A tyrosine on a helix, with two more tyrosines a turn further along, is the most distinctive residue of this site. Around these rings lie loops and neighbouring helices with a mixture of charged and nonpolar side chains. The target is a bacterial co-chaperone DjlA N-terminal domain-containing protein, possibly just one domain of it, and the binder is a helical minibinder of 93 residues. All structures and binding effects described here are predicted by computation rather than measured.

Target sequence: MIKSLKTYLDNFLQESPDNDVSNKNKIELATAVLMIEISLADENIGDSEYKIIKNIFLEQFHLDEAEIDELISLAENEVDHAVSLHEFSETINNELSAKEKVKIIENLWRVAYADTYLHKYEEYYIRKIADLLHVSHSDYIKTKLKAEKLIE

Starting binder sequence: SIAALIASRVATFLKGFRKRAKKRKGDGDYEAVLAEAKEDGQQIRALKRLIMKNIYKMSPAEAEALLYGDDDDLFDAEREIYLTRKRIEKLRQ

Co-folded model of the target and the binder:
Amino acid sequence: MIKSLKTYLDNFLQESPDNDVSNKNKIELATAVLMIEISLADENIGDSEYKIIKNIFLEQFHLDEAEIDELISLAENEVDHAVSLHEFSETINNELSAKEKVKIIENLWRVAYADTYLHKYEEYYIRKIADLLHVSHSDYIKTKLKAEKLIE
Amino acid sequence: SIAALIASRVATFLKGFRKRAKKRKGDGDYEAVLAEAKEDGQQIRALKRLIMKNIYKMSPAEAEALLYGDDDDLFDAEREIYLTRKRIEKLRQ
Repeated sequence: MIKSLKTYLDNFLQESPDNDVSNKNKIELATAVLMIEISLADENIGDSEYKIIKNIFLEQFHLDEAEIDELISLAENEVDHAVSLHEFSETINNELSAKEKVKIIENLWRVAYADTYLHKYEEYYIRKIADLLHVSHSDYIKTKLKAEKLIE
Repeated sequence: SIAALIASRVATFLKGFRKRAKKRKGDGDYEAVLAEAKEDGQQIRALKRLIMKNIYKMSPAEAEALLYGDDDDLFDAEREIYLTRKRIEKLRQ
């Protein structure tokens, strides 16, 4: 049995039936996986940052605390973090549509802005993820502006 | 400047990485290739963390240049490691 975040994401994205509720859960899970991995890239993020991210997911997404805790545990147990964004991006590109990938980018901005202090590194990572998911520059700009408008 | 010092370390690493990655595309011991790629991956993460720890001491242009080089950056190096791991995984099947 393989216990990795990639395997978890692969299984979830492949198992869900095609319906509105299932598609929202796929998009939200992919968002959570990517945001957790962005947070792990900055070792200076402590337990308080994870609590903020967990609260955002509990309030705004269909993820419960047990799921989020499992995702974090799997991410922390990953042996080779250097390639994880590329692995997740390939899984997302294989399983999700262009429209769903744009929604993931929008959600990443929403999570980043919901933290009352947007970090420079989060913007750079979201830009890189948009490139990896083949989200157009136009859609990237639109999702950022839409997320900024929602926090006003 | 701190940005110049970090840029020098990144450039030095990427120069060595390109040579190692080119050699890894040839025939060789799969376990040795994976171990070398893992070490490169660890160094890439360390360099990214160094950038992030110092990002507030840089201009936005300096930070972008370190993170998003036009032809070759740390994310490109990560992609090369990922492709190497996938190639070996398929060969072992």

Each step compares a variant with the reference, the best design so far. Substitutions are always in the binder.

The first step combines Leu5Ala in helix 1 with a change in helix 2, giving Leu5Ala/Met52Leu. The model cannot place the starting binder reliably on the target, so neither original residue has contacts to describe. The variant is predicted to bind worse. Its placement is also uncertain, and the effects of the two substitutions cannot be separated.

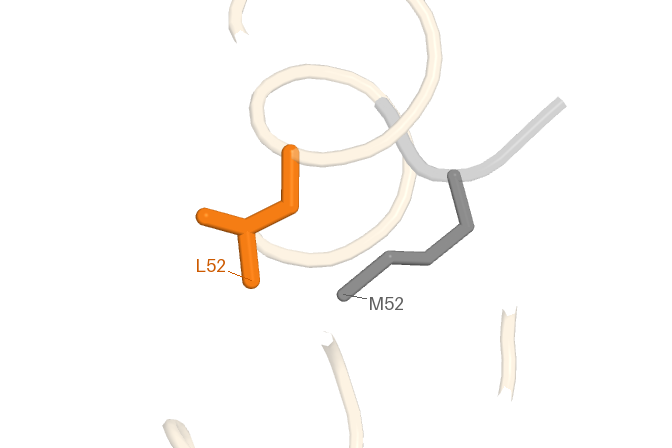
Met52Leu is shown with the old side chain gray and the new one orange; target residues, blue in close-ups, are too distant to be drawn here. Throughout, dashed lines are the polar contacts of just the one model drawn; the text follows the consensus of the predictions, so the two can differ.

Arg79Asn/Lys86Tyr replaces two positive residues on helix 3, neither with an assignable partner, by an amide and an aromatic ring. By the model, this variant is less likely to bind. No dependable arrangement of the two proteins emerges to explain why.

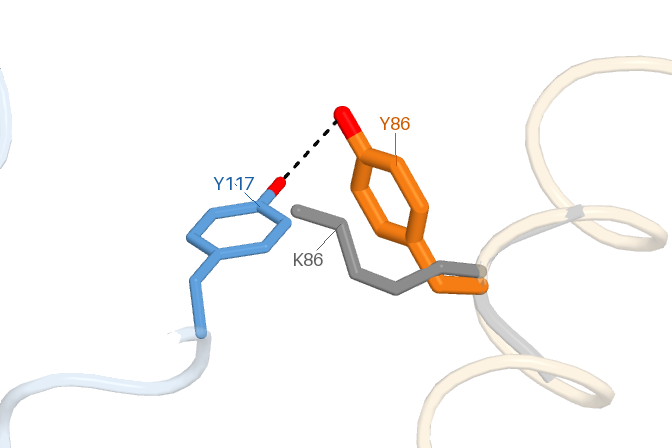
Lys86Tyr is shown with target Tyr117.

Arg49Glu/Ile55Trp reverses a charge and enlarges a nonpolar side chain on helix 2, where the original contacts are likewise undefined. Binding is predicted to be weaker. The binder still has no settled position, and either substitution could be responsible.

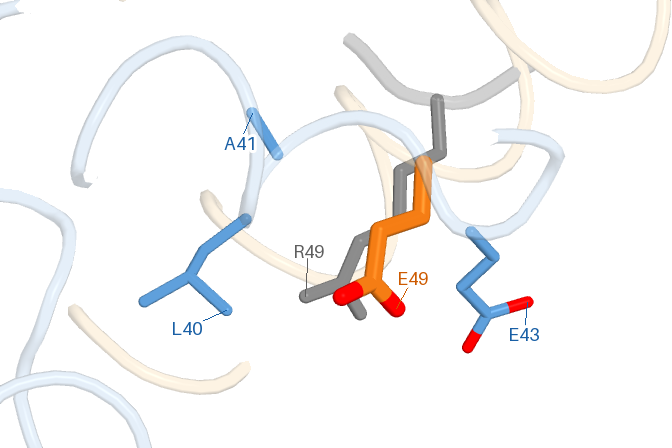
Arg49Glu is shown with target Leu40, Ala41 and Glu43.

Tyr68Arg/Phe75Glu exchanges two aromatic residues of helix 3, again without defined partners, for charged ones. This pair is predicted to bind worse, leaving the starting design as the reference. Loss of nonpolar surface is a possible cause, but there is no trustworthy complex against which to check it.

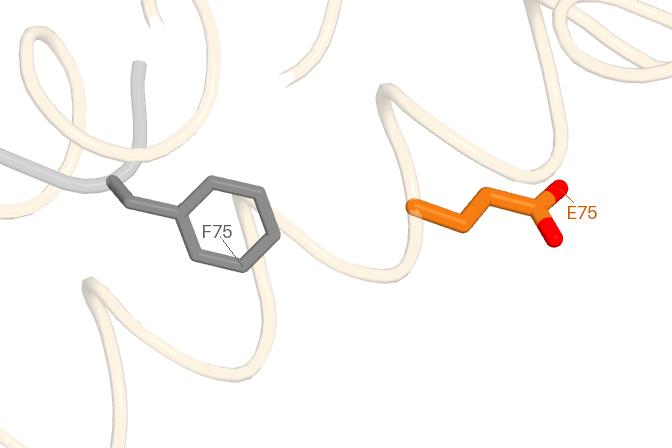
Phe75Glu is shown with no target residue near enough to draw.

Asp71Leu replaces an acidic residue of helix 3, whose contacts are unknown, with a hydrocarbon side chain of similar shape. The variant is predicted to bind far better and becomes the reference. The model now places the binder with confidence, and Leu71 rests against target Tyr124. Burying a carboxylate means stripping away tightly held water, whereas leucine can cover an aromatic ring without that cost, which probably explains the gain.

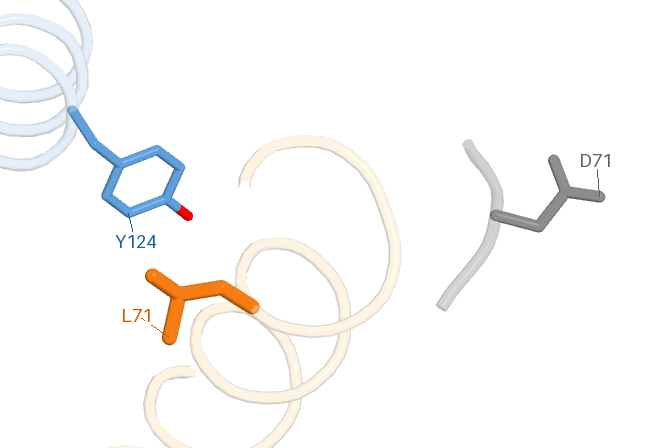
Asp71Leu is shown with target Tyr124.

The next step is Arg49Leu. In the new reference, binder Arg49 lies against target Glu43 and forms a salt bridge with it. The model finds the variant far less likely to bind and can no longer position it reliably. The charge pair may be needed to hold helix 2 in place in this design.

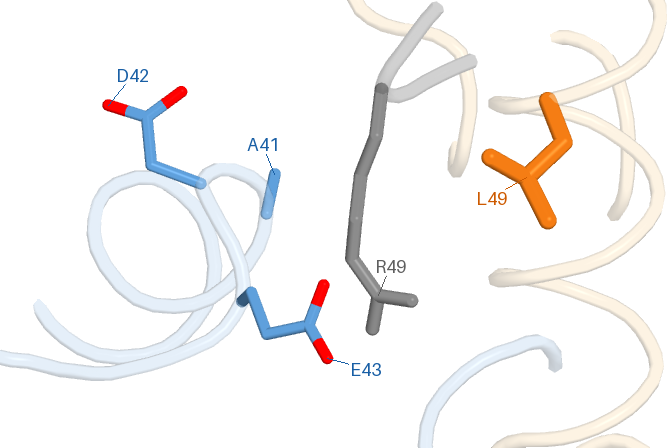
Arg49Leu is shown with target Ala41, Asp42 and Glu43.

Arg49Met replaces the same partner of target Glu43 with a flexible, unbranched side chain, closer to arginine in shape but uncharged. It is predicted to bind far more weakly, and the placement again becomes uncertain. Length and flexibility apparently cannot stand in for the salt bridge in this reference.

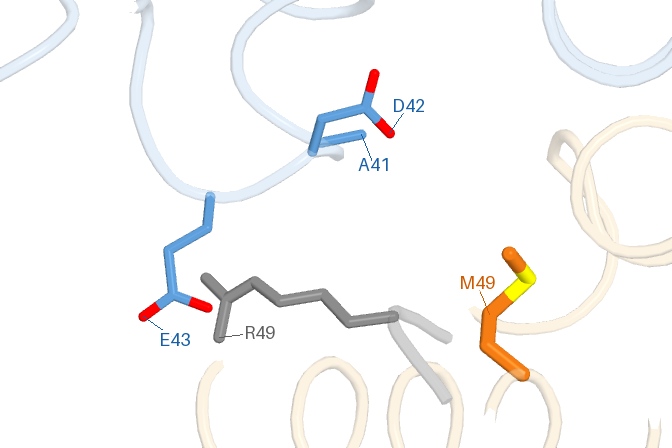
Arg49Met is shown with target Ala41, Asp42 and Glu43.

Met52Arg/Phe75Met alters both contacting helices. On helix 2, Met52 touches target Ala41, Asp42 and Tyr121, while on helix 3, Phe75 sits among target Leu85, His86, Lys128 and Leu132. The pair is predicted to bind far more tightly, and both substitutions join Leu71 in the reference.

Arg52 keeps the contact with target Tyr121 and adds a salt bridge to target Glu49. Met75 lies against target Leu85, Tyr124, Tyr125 and Lys128, with a backbone hydrogen bond to His86. Nearby, binder Leu67 now reaches target Tyr121, and binder Leu71 reaches target Tyr125. Both the new charge pair and fuller coverage of the tyrosines could contribute, so neither substitution can be given the credit alone.

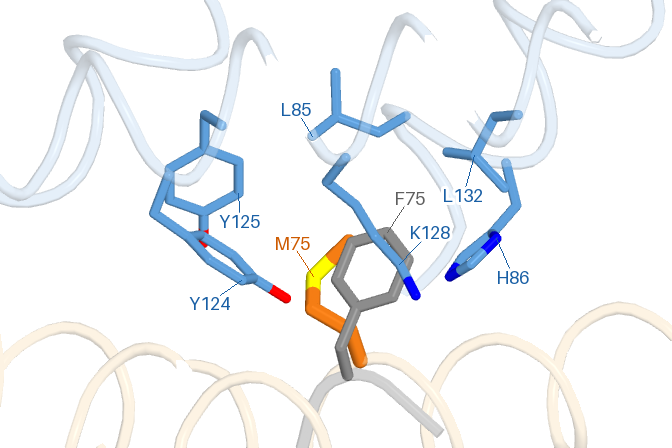
Phe75Met is shown with target Leu85, His86, Tyr124, Tyr125, Lys128 and Leu132.

Arg85Pro changes a residue late in helix 3 that forms a salt bridge with target Asp80. Predicted binding is far worse. Proline makes no lasting contact, and the binder shifts. Its Arg45 gains hydrogen bonds to the target backbone at Val79, Asp80 and Ala82, but its Arg52, Leu71 and Met75 lose their respective links to target Glu49, Tyr125 and His86. Proline lacks the amide hydrogen that a helix uses for internal bonding, so distortion of helix 3 may compound the loss of charge.

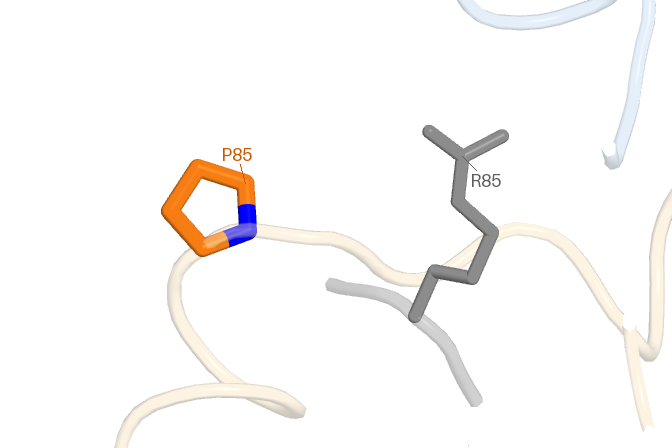
Arg85Pro is shown with no target residue near enough to draw.

Arg49Val puts a short, branched side chain where the arginine now touches target Glu43 and hydrogen bonds to the backbone of target Ala41. The variant is predicted to bind about as well as the reference, which keeps its arginine. Val49 touches target Asp42, and binder Tyr56 gains contact with target Tyr117.

The contrast with leucine and methionine probably reflects the changed background. Arg49 no longer forms its salt bridge in this reference, and the rest of the interface may be secure enough to spare it. Valine is not tested in the earlier background, however, so an effect of the side chain itself remains possible.

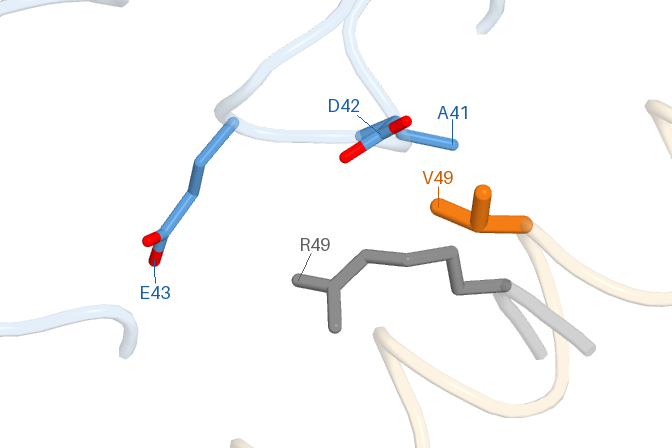
Arg49Val is shown with target Ala41, Asp42 and Glu43.

Arg52Leu replaces the residue that pairs with target Glu49 and leans on target Tyr121. By the model, this variant is far less likely to bind, and no reliable complex is obtained. Because Met75 is still present, the comparison shows that position 52 matters in its own right. Leucine presumably lacks the reach and charge needed to engage the glutamate.

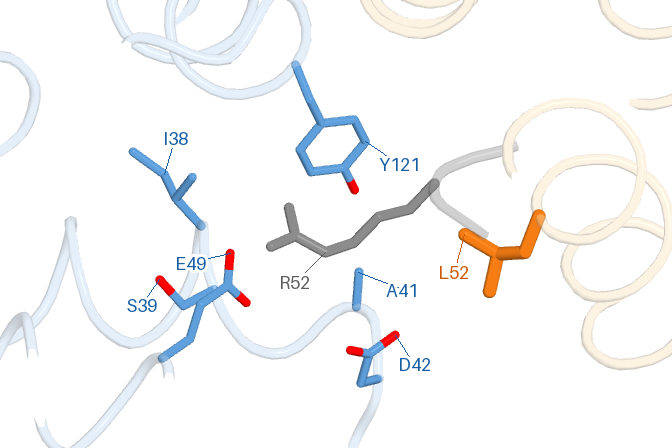
Arg52Leu is shown with target Ile38, Ser39, Ala41, Asp42, Glu49 and Tyr121.

Arg52Phe offers an aromatic ring in place of the same arginine, beside target Glu49 and Tyr121. It is predicted to bind far worse. The ring does find partners in target Ala41, Tyr121 and Tyr125, and binder Tyr56 meets target Lys120. Yet the salt bridge is gone, binder Leu67 loses target Lys120 and Tyr121, and binder Leu71 also loses Tyr121. Nonpolar contact at position 52 seems a poor exchange for a side chain that can both lie along the tyrosine and pair with the acid.

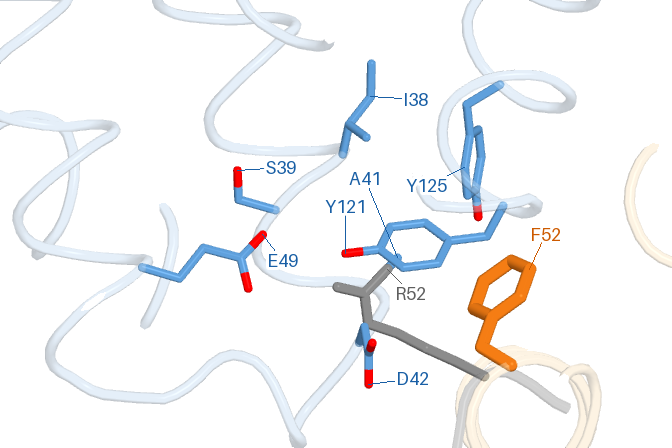
Arg52Phe is shown with target Ile38, Ser39, Ala41, Asp42, Glu49, Tyr121 and Tyr125.

Asp72Trp falls on helix 3, where the aspartate touches and hydrogen bonds to target Tyr124 and forms a salt bridge with target Lys128. The variant is predicted to bind more weakly. Tryptophan spreads over target Tyr124, Lys128 and Asp131 without those polar bonds. Binder Arg49 and Arg52 gain contacts with target Asp42, but Arg52 loses its salt bridge, and binder Leu71 parts from target Tyr121 and Tyr125.

Adjacent aspartates thus respond in opposite ways to nonpolar replacements. Asp72 probably earns its place through its polar partners, and the bulk of tryptophan may also disturb the neighbouring leucine.

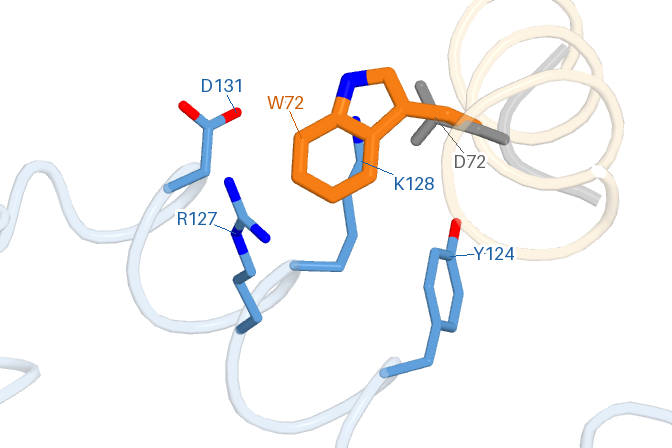
Asp72Trp is shown with target Tyr124, Arg127, Lys128 and Asp131.

Pro60Lys lies near the start of helix 3, where the proline only grazes target Lys120. Predicted binding is essentially unchanged, and the substitution is not carried forward. The lysine makes equally marginal contact, suggesting that this position at the rim contributes little.

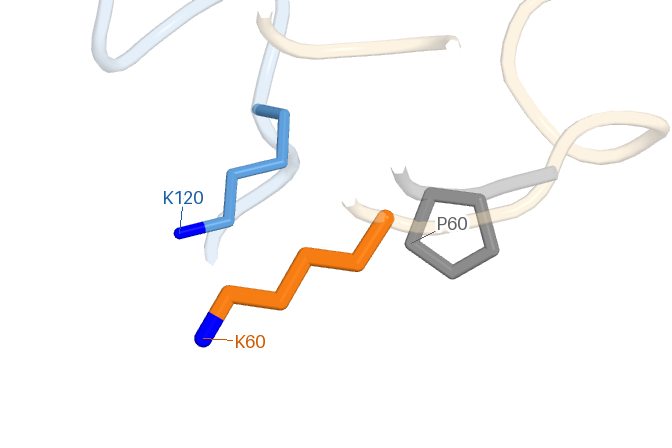
Pro60Lys is shown with target Lys120.

One turn along, Ala63Leu enlarges another residue that just brushes target Lys120. The variant is predicted to bind better and becomes the reference. Leu63 itself still scarcely reaches the lysine, and the differences appear elsewhere. Binder Arg45 gains a salt bridge to target Glu37, binder Lys48 meets target Leu40, and binder Arg49 hydrogen bonds to the Leu40 backbone. Meanwhile, binder Leu71 loses target Tyr121, and binder Met75 loses its links to target His86 and Lys128. The local contacts do not explain the gain, although leucine may subtly alter how the binder's helices sit together.

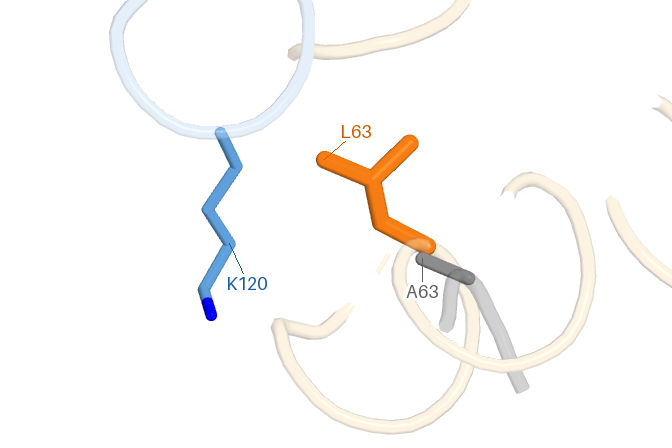
Ala63Leu is shown with target Lys120.

Tyr56Asp changes a residue of helix 2 whose ring rests on Tyr117 and Leu118 in a target loop. The model makes this variant less likely to bind. Aspartate hardly reaches Tyr117, and binder Lys48 and Arg49 lose their hold on target Leu40. A short, charged side chain is probably ill suited to this largely nonpolar patch, and Tyr56 is retained.

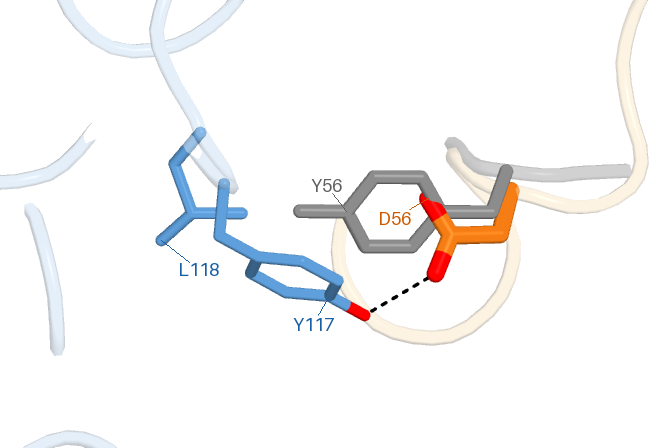
Tyr56Asp is shown with target Tyr117 and Leu118.

The best design of the series carries Met52Arg/Ala63Leu/Asp71Leu/Phe75Met. It is predicted to bind far better than the starting design, with a confidently modelled interface.

Final binder sequence: SIAALIASRVATFLKGFRKRAKKRKGDGDYEAVLAEAKEDGQQIRALKRLIRKNIYKMSPAELEALLYGDLDDLMDAEREIYLTRKRIEKLRQ

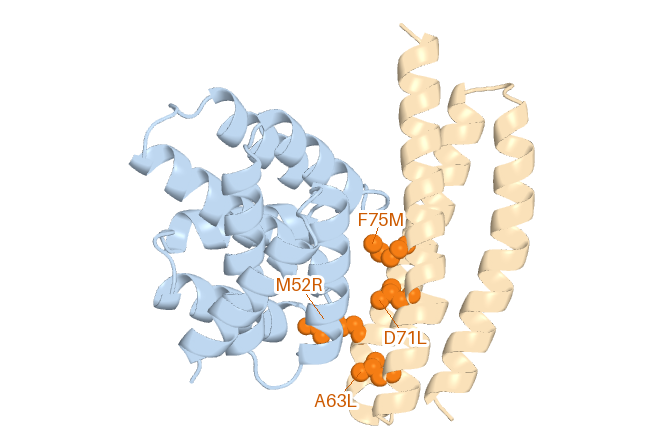
The whole final complex is shown with the target pale blue, the binder pale orange and the side chains that differ from the start as orange spheres.

The predictions favor a binder that covers the target's tyrosine cluster with nonpolar side chains. The clearest case is leucine at binder position 71, against target Tyr124 and Tyr125, supported by tyrosine at position 56, against target Tyr117 and Leu118. Binder Ile55, Leu67, Tyr68 and Met75 complete this surface, though none is tested alone. Leucine is also preferred to alanine at position 63, apparently for indirect reasons.

Around that core, the predictions favor matched charges, above all arginine at binder position 52 for target Glu49, and also aspartate at position 72 for target Lys128. In the final model, binder Arg45, Arg85 and Lys86 pair with target Glu37, Glu87 and Glu90, respectively. Arginine is the safest choice at binder position 49, although valine is tolerated in a design with Arg52 and Met75, and position 60 accepts proline or lysine. The binder choices to avoid, by the model, are aspartate at 56 or 71, a purely nonpolar residue at 52, tryptophan at 72, and proline within the helix at 85.